The nanobody in this study covers a patch of its target where two helical stretches meet the neighbouring loops. A tryptophan and a tyrosine offer broad rings to lie against, aliphatic side chains extend the nonpolar surface, and charged residues line the rim. The target is a DUF4180 domain-containing protein from Nocardiaceae, possibly just one domain of it. All structures here are computed, and every verdict on binding is a prediction drawn from a modelled interface, with nothing measured.

Target: MTTFQPTTKGDELMVYDDTGDPVEALDAIGATWGHEVAAVAIPISRLPPGFLDLSTGVAGEYLQKMVQYKVLIAIVGDISTEVGRSEPLAAFVRESNRGRHVWFVNTVDDVHARVA

Starting nanobody: QVQLVESGGGLVQAGGSLRLSCAASGYVDNIILQGWFRQAPGKEREGVAAMHVEDDTELYADSVKGRFTISRDKGKNTVYLQMDSLKPEDTATYYCAAKVDDEDDKGKLQWGQGTQVTVSS

This is the structural model for those sequences.
């Protein structure tokens, strides 16, 4: 299930709940059509299998579509264990959080704070 | 600036079909998505379908998948919405919209004036 939460700027966050099947990139992008969406917040549990293992290419393919369609994605959840086990993932997360294309944050409230 | 002009709306019986057109002019090279919204009286505006203009990827709302088809004539900068198996709940004003690339990190929506579609039972 998704909800649309107003931001302080008058646009919306599109927020996925943490139960259900993995969300395909194009389906998430399509669901923003009709809304002025500041960011899409997707929990770790709703990402395709292998997303956090960069060697699978899953994250790269997923995020390339988000960039192509100008959709800012926020990946929500505690990934400290995965980051601790993989320096490539740690570097990717640090670089991503410096930009405005993909963010890794702990909570939806963190997304609200960043888009403000 | 991008200008969007819709056409093709009308009155049709349930189970029927209509084809909407949206011609774009002006700074069309900046368009990244072009597609359709709709708004029924007393309801929120909702997205219907969109097409990525560079690679023709099609995006659909769940409520119209399998019934509506978006297509594009690149030479005319025109996007079409073929609406089949129409239901009374499809009755709405249909707006063409374009997401245009600006210098910010996210696109900006440009809107047409709308065309009425009425599906009678």

Residues are numbered sequentially along each chain, without an antibody numbering scheme. Each round tests an edit on the working design, the best sequence so far.

## Round 1: Gly35

We begin with glutamine in place of the binder's Gly35, a CDR1 residue that grazes the target's Trp33. The variant is predicted to bind worse, and no reliable bound arrangement emerges. Glycine has no side chain, so glutamine may demand space that is not there.

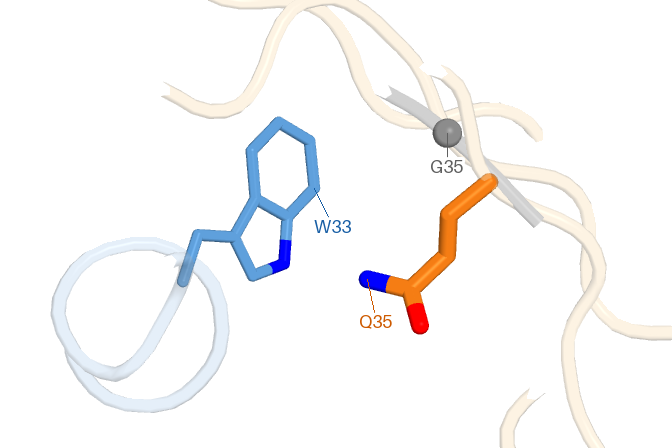
Glutamine in place of Gly35 near Trp33, with the old residue in gray, the new side chain in orange and the target in blue. Throughout, dashed lines are the polar contacts of just the one model drawn; the text goes by what most predictions agree on, which may be fewer bonds.

## Round 2: Gly35

Next comes alanine in place of the same glycine beside the target's Trp33. This too is predicted to bind worse, with no dependable placement on the target. Even a methyl group may be too much here, or the backbone may need glycine's flexibility.

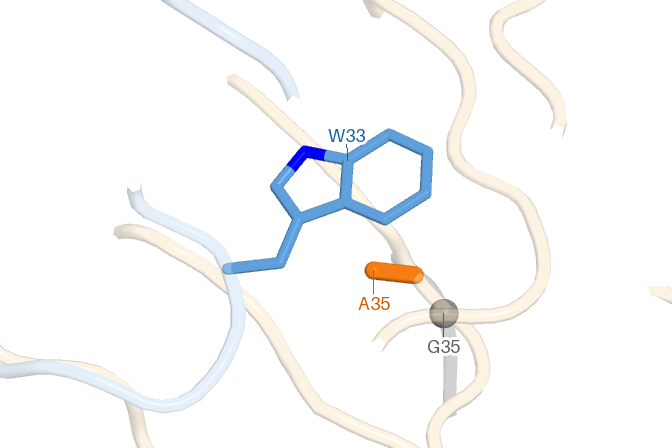
Alanine in place of Gly35, beside the target's Trp33.

## Round 3: Gly35

Tryptophan in place of Gly35 brings a large ring to that faint contact with the target's Trp33. Predicted binding is worse, and the complex is again uncertain. Polar, small and aromatic replacements all fare poorly, which suggests a need for glycine itself. The working design keeps it.

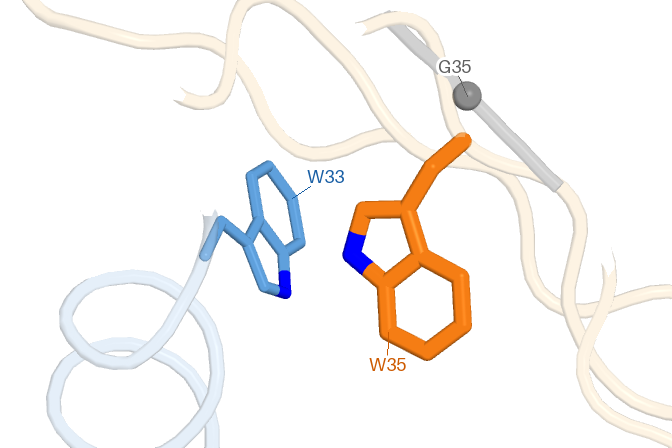
Tryptophan in place of Gly35, with the target's Trp33.

## Round 4: Asp101

In CDR3, the edit is asparagine in place of Asp101, which forms a salt bridge with the target's Lys70. The variant is predicted to bind about as well. The neutral amide only brushes Lys70, and the binder's Lys99 loses its hydrogen bond to that residue's backbone. The salt bridge seems to add little, perhaps because water competes for the charges. Asp101 stays.

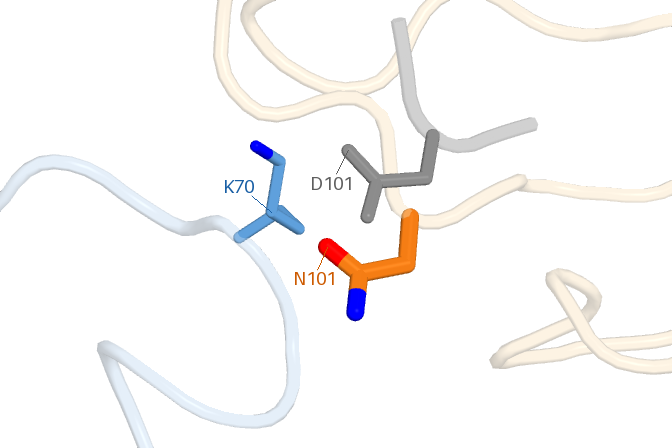
Asparagine in place of Asp101, near the target's Lys70.

## Round 5: Leu33

The binder's Leu33, in CDR1, rests against the target's Trp33 and Tyr69. With tyrosine in place of Leu33, the nanobody is predicted to bind worse. No trustworthy complex is available to inspect, but a long, rigid ring may fit poorly between the target's aromatic side chains.

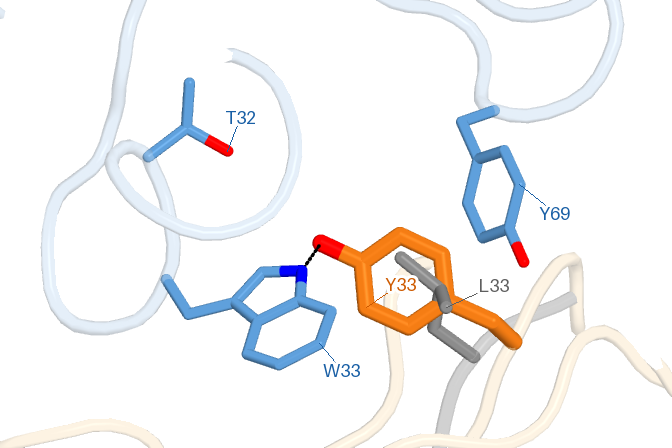
Tyrosine in place of Leu33, with the target's Thr32, Trp33 and Tyr69.

## Round 6: Thr57

Thr57 in CDR2 contacts the target's Leu26 and Tyr69 and hydrogen-bonds to the latter. Valine in place of Thr57 leaves predicted binding about the same. Valine has a similar shape but no hydroxyl, so the hydrogen bond goes, and both contacts become slight. Threonine apparently contributes little, though it stays for now.

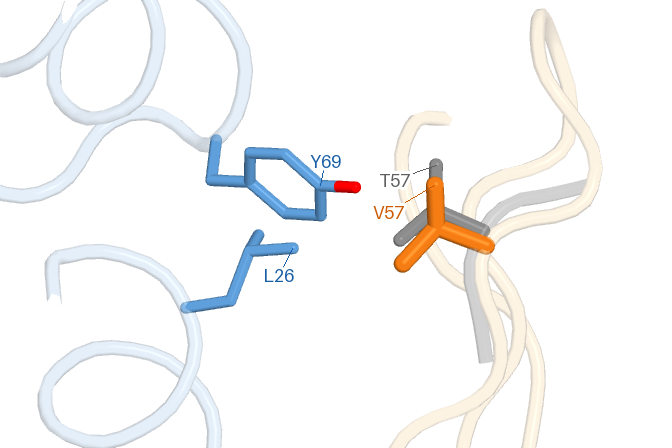
Valine in place of Thr57, near the target's Leu26 and Tyr69.

## Round 7: Ala97

Here we put tyrosine in place of Ala97, which sits at the base of CDR3 against the target's Trp33. The result is predicted to bind worse and has no convincing bound structure. The larger ring probably takes up room that the tryptophan needs.

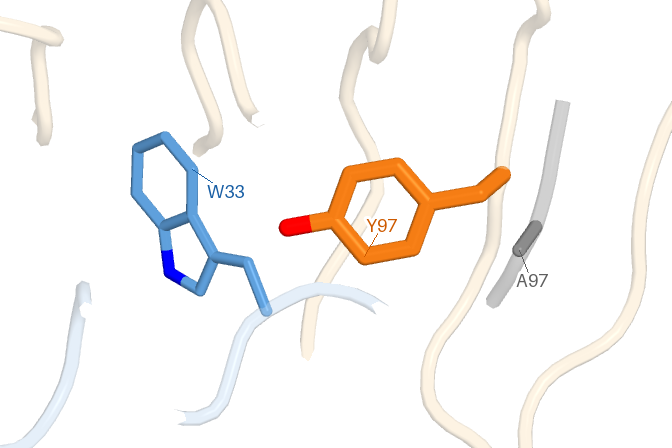
Tyrosine in place of Ala97, beside the target's Trp33.

## Round 8: Thr57

Now consider tyrosine in place of Thr57, the residue touching the target's Leu26 and hydrogen-bonding to Tyr69. This design is predicted to bind better. Tyr57 lies against the target's Leu26 and Asp27 and hydrogen-bonds to Asp27. The binder's His52 gains contact with Leu26 and Ile29 and a hydrogen bond to the Leu26 backbone, while its Leu33 loses touch with the target's Trp33.

The likely advantage is reach: the ring covers nonpolar surface while carrying a hydroxyl out to a carboxylate. Tyr57 enters the working design.

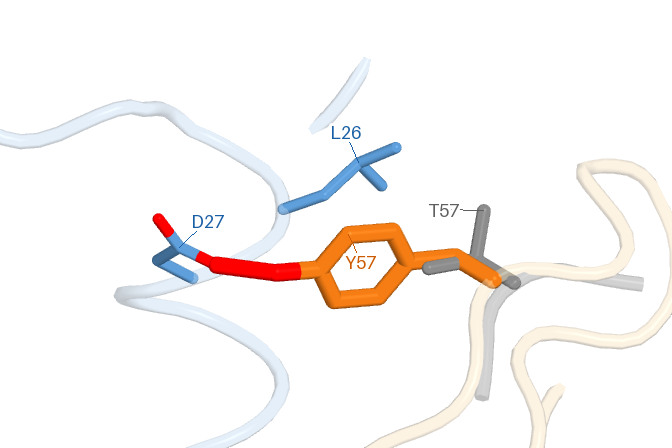
Tyrosine in place of Thr57, with the target's Leu26 and Asp27 and the old binder laid onto the new pose.

## Round 9: Asp105

Asp105 in CDR3 makes a salt bridge with the target's Lys70 in the working design. Valine in place of Asp105 is predicted to bind much the same. It only skims the target's Lys70 and Arg100, so this charge pair also appears dispensable. The edit is not kept.

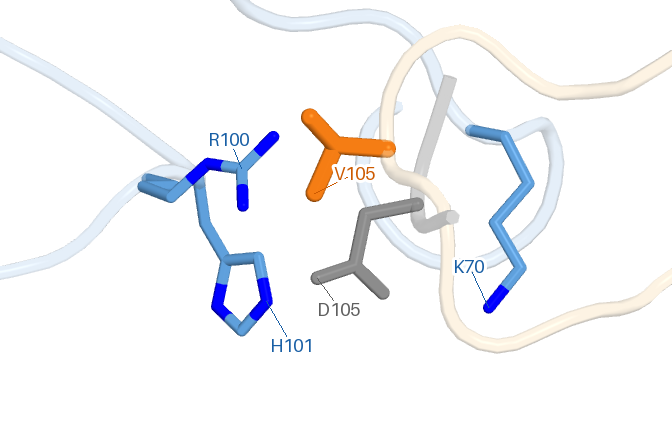
Valine in place of Asp105, with the target's Lys70, Arg100 and His101.

## Round 10: Ala50

The edit is threonine in place of Ala50, a CDR2 residue touching the target's Trp33. Predicted binding hardly changes. Threonine maintains that contact, and the binder's Asp104 gains a backbone hydrogen bond with the target's Lys70. There seems to be room for a slightly larger residue but no reward, and Ala50 remains.

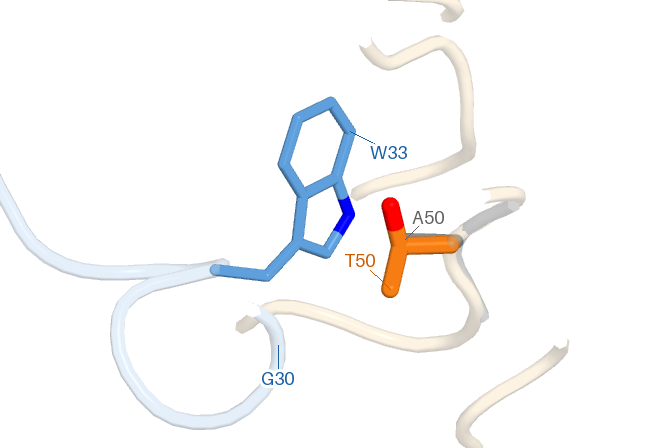
Threonine in place of Ala50, near the target's Gly30 and Trp33.

## Round 11: Tyr57

Leucine in place of Tyr57 alters the residue that meets the target's Leu26 and hydrogen-bonds to Asp27. The variant is predicted to bind worse. Leucine still touches Leu26 but loses Asp27. The binder's His52 gives up its hydrogen bond to the Leu26 backbone and its Asp55 leaves the target's Tyr69, although its Leu33 regains the target's Trp33. As with valine, nonpolar character alone seems insufficient, and Tyr57 stays.

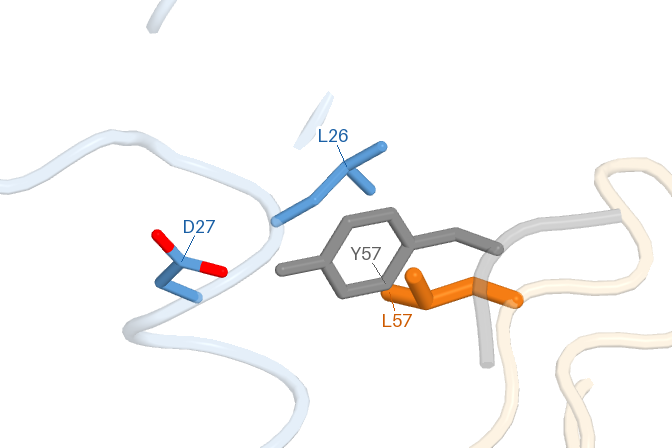
Leucine in place of Tyr57, with the target's Leu26 and Asp27.

## Round 12: Asp105

Glutamate in place of Asp105 lengthens the side chain that pairs with the target's Lys70. The design is predicted to bind neither better nor worse. Its salt bridge now goes to the target's Arg100, probably an even trade between basic partners. Asp105 is retained.

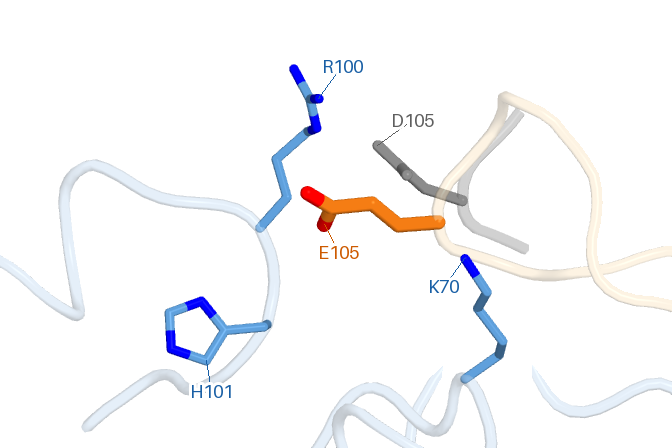
Glutamate in place of Asp105, with the target's Lys70, Arg100 and His101.

## Round 13: Leu33

We turn to isoleucine in place of the binder's Leu33, which at this stage contacts only the target's Tyr69. This variant is predicted to bind far better. Ile33 touches both Trp33 and Tyr69 of the target, although the binder's His52 loses its hydrogen bond to the target's Leu26 backbone.

Isoleucine is the same size as leucine but branches nearer the backbone, which may fit it to the space between the rings where tyrosine fares poorly. The contacts alone do not explain so large a gain, since Leu33 touches both rings in earlier designs. Ile33 joins Tyr57 in the working design.

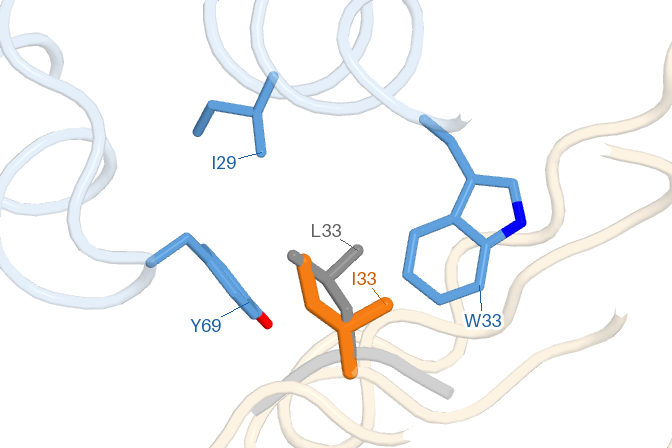
Isoleucine in place of Leu33, among the target's Ile29, Trp33 and Tyr69.

## Round 14: His52

His52 in CDR2 now lies against the target's Ile29 and Tyr69. With leucine in place of His52, predicted binding is far better. Leu52 keeps those contacts and adds the target's Leu26. Nearby, the binder's Glu54 gains contact with the target's Gln68 and a backbone hydrogen bond with Tyr69.

Burying histidine's polar nitrogens without partners is costly, so a hydrocarbon side chain probably suits this nonpolar site more closely. Leu52 is carried forward.

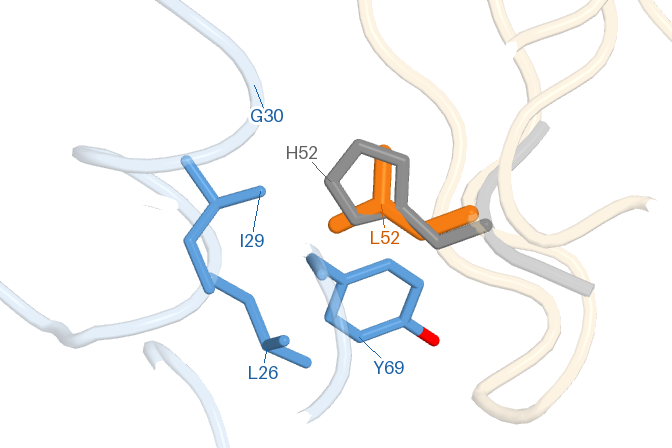
Leucine in place of His52, with the target's Leu26, Ile29, Gly30 and Tyr69.

## Round 15: Glu103

Glu103 in CDR3 has no consistent contact with the target. Glycine in place of Glu103 is predicted to bind about equally well. The glycine just grazes the target's Lys70, and the binder's Asp102 loses a backbone hydrogen bond with that lysine. The glutamate probably faces water and matters little. It stays unchanged.

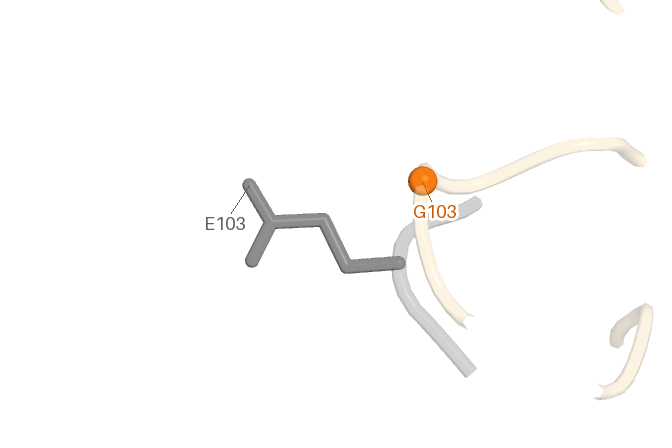
Glycine in place of Glu103, with no target residue near enough to draw.

## Round 16: Glu54

Aspartate in place of Glu54 shortens a CDR2 residue that touches the target's Gln68 and makes a backbone hydrogen bond with Tyr69. The prediction is essentially unchanged. Asp54 keeps the backbone bond and hydrogen-bonds to Gln68, while the binder's Asp102 loses its backbone bond with the target's Lys70. Either acid seems to serve, and Glu54 remains.

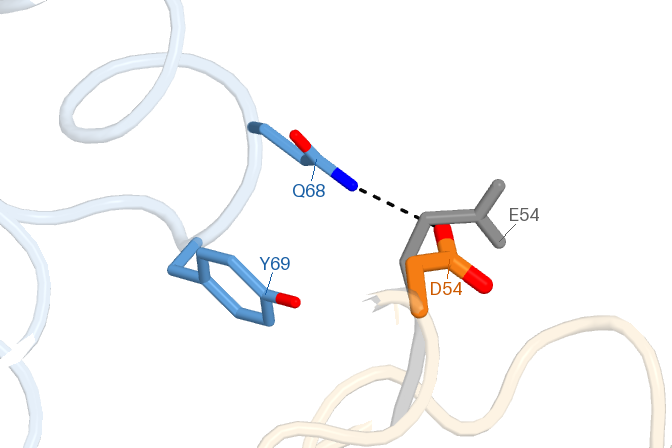
Aspartate in place of Glu54, near the target's Gln68 and Tyr69.

## Round 17: Ile32

Ile32 in CDR1 sits against the target's Tyr69 and Lys70. Glutamate in place of Ile32 is predicted to bind far worse. Glu32 still touches Tyr69 and even forms a salt bridge with Lys70. However, backbone hydrogen bonds disappear between the binder's Glu54 and Tyr69, and between its Lys99 and Asp102 and Lys70.

Isoleucine likely covers the tyrosine ring and lysine's hydrocarbon stem, where a carboxylate would shed water at a cost that the salt bridge cannot repay. Ile32 stays.

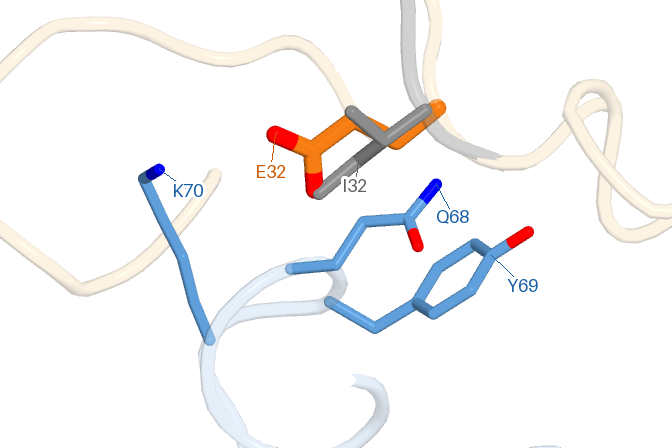
Glutamate in place of Ile32, with the target's Gln68, Tyr69 and Lys70.

## Round 18: Ala50

Phenylalanine in place of Ala50 sets a ring where a methyl group meets the target's Trp33. The nanobody is predicted to bind far worse. Phe50 touches the tryptophan, but the framework residues Trp36 and Ala49 lose their backbone hydrogen bonds with it. Since threonine is tolerated, the likely problem is bulk that shifts the tryptophan from its seat. We keep Ala50.

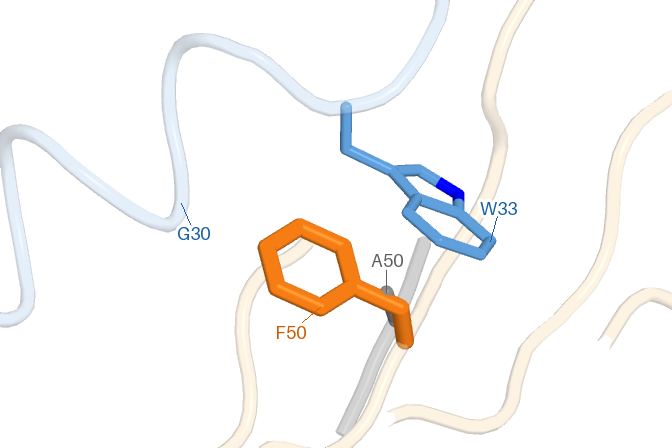
Phenylalanine in place of Ala50, near the target's Gly30 and Trp33.

## Round 19: Asp105

The edit is serine in place of Asp105, which by now only brushes the target's Lys70 and Arg100. The variant is predicted to bind about as well as before. Serine makes no lasting contact, and the binder's Asp102 loses its backbone hydrogen bond with Lys70. Like valine and glutamate, serine suggests a permissive position, and Asp105 is left alone.

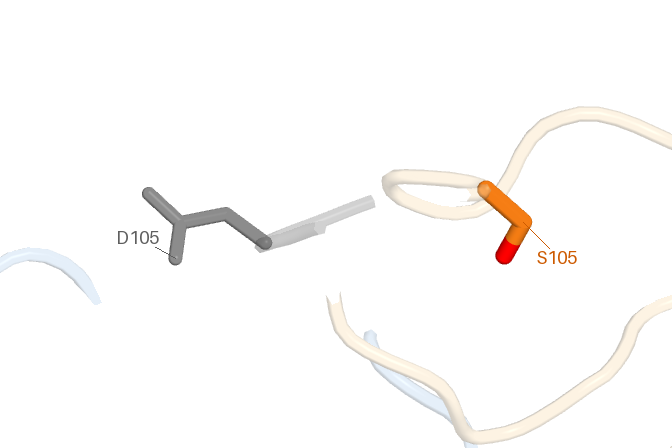
Serine in place of Asp105, with the old binder laid onto the new pose and no target residue near enough to draw.

## What the target wants

The best design overall carries isoleucine in place of Leu33, leucine in place of His52 and tyrosine in place of Thr57. It is predicted to bind far better than the starting nanobody, and its interface is modelled with confidence.

Final nanobody: QVQLVESGGGLVQAGGSLRLSCAASGYVDNIIIQGWFRQAPGKEREGVAAMLVEDDYELYADSVKGRFTISRDKGKNTVYLQMDSLKPEDTATYYCAAKVDDEDDKGKLQWGQGTQVTVSS

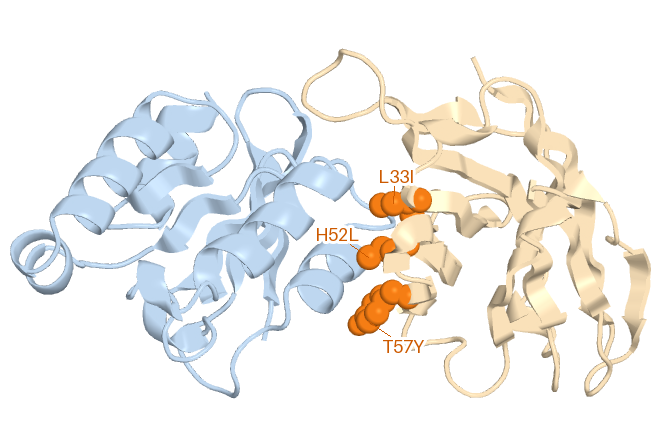
The final complex, with the target in pale blue, the binder in pale orange and the side chains that differ from the start as orange spheres.

The predictions favor leaving room for the target's Trp33. The binder surrounds it with Ile33, Phe37, Ala50, Leu59, Ala97 and Leu109, and holds it through backbone hydrogen bonds from Trp36 and Ala49. Glycine is preferred at binder position 35, and small residues at 50 and 97.

Over the target's Leu26, Ile29, Tyr69 and the stem of Lys70, the predictions favor aliphatic side chains of the right shape: the binder's Ile32, Ile33 and Leu52. At the edge of this patch, they favor a tyrosine at binder position 57, whose ring meets Leu26 and whose hydroxyl can reach Asp27.

The acidic binder positions 54, 101, 103 and 105 tolerate the single edits tried, with no predicted gain. What the predictions advise against is a charge at binder position 32, even one that makes a salt bridge, and large rings at 33, 35, 50 or 97, where they are likely to crowd the target's tryptophan.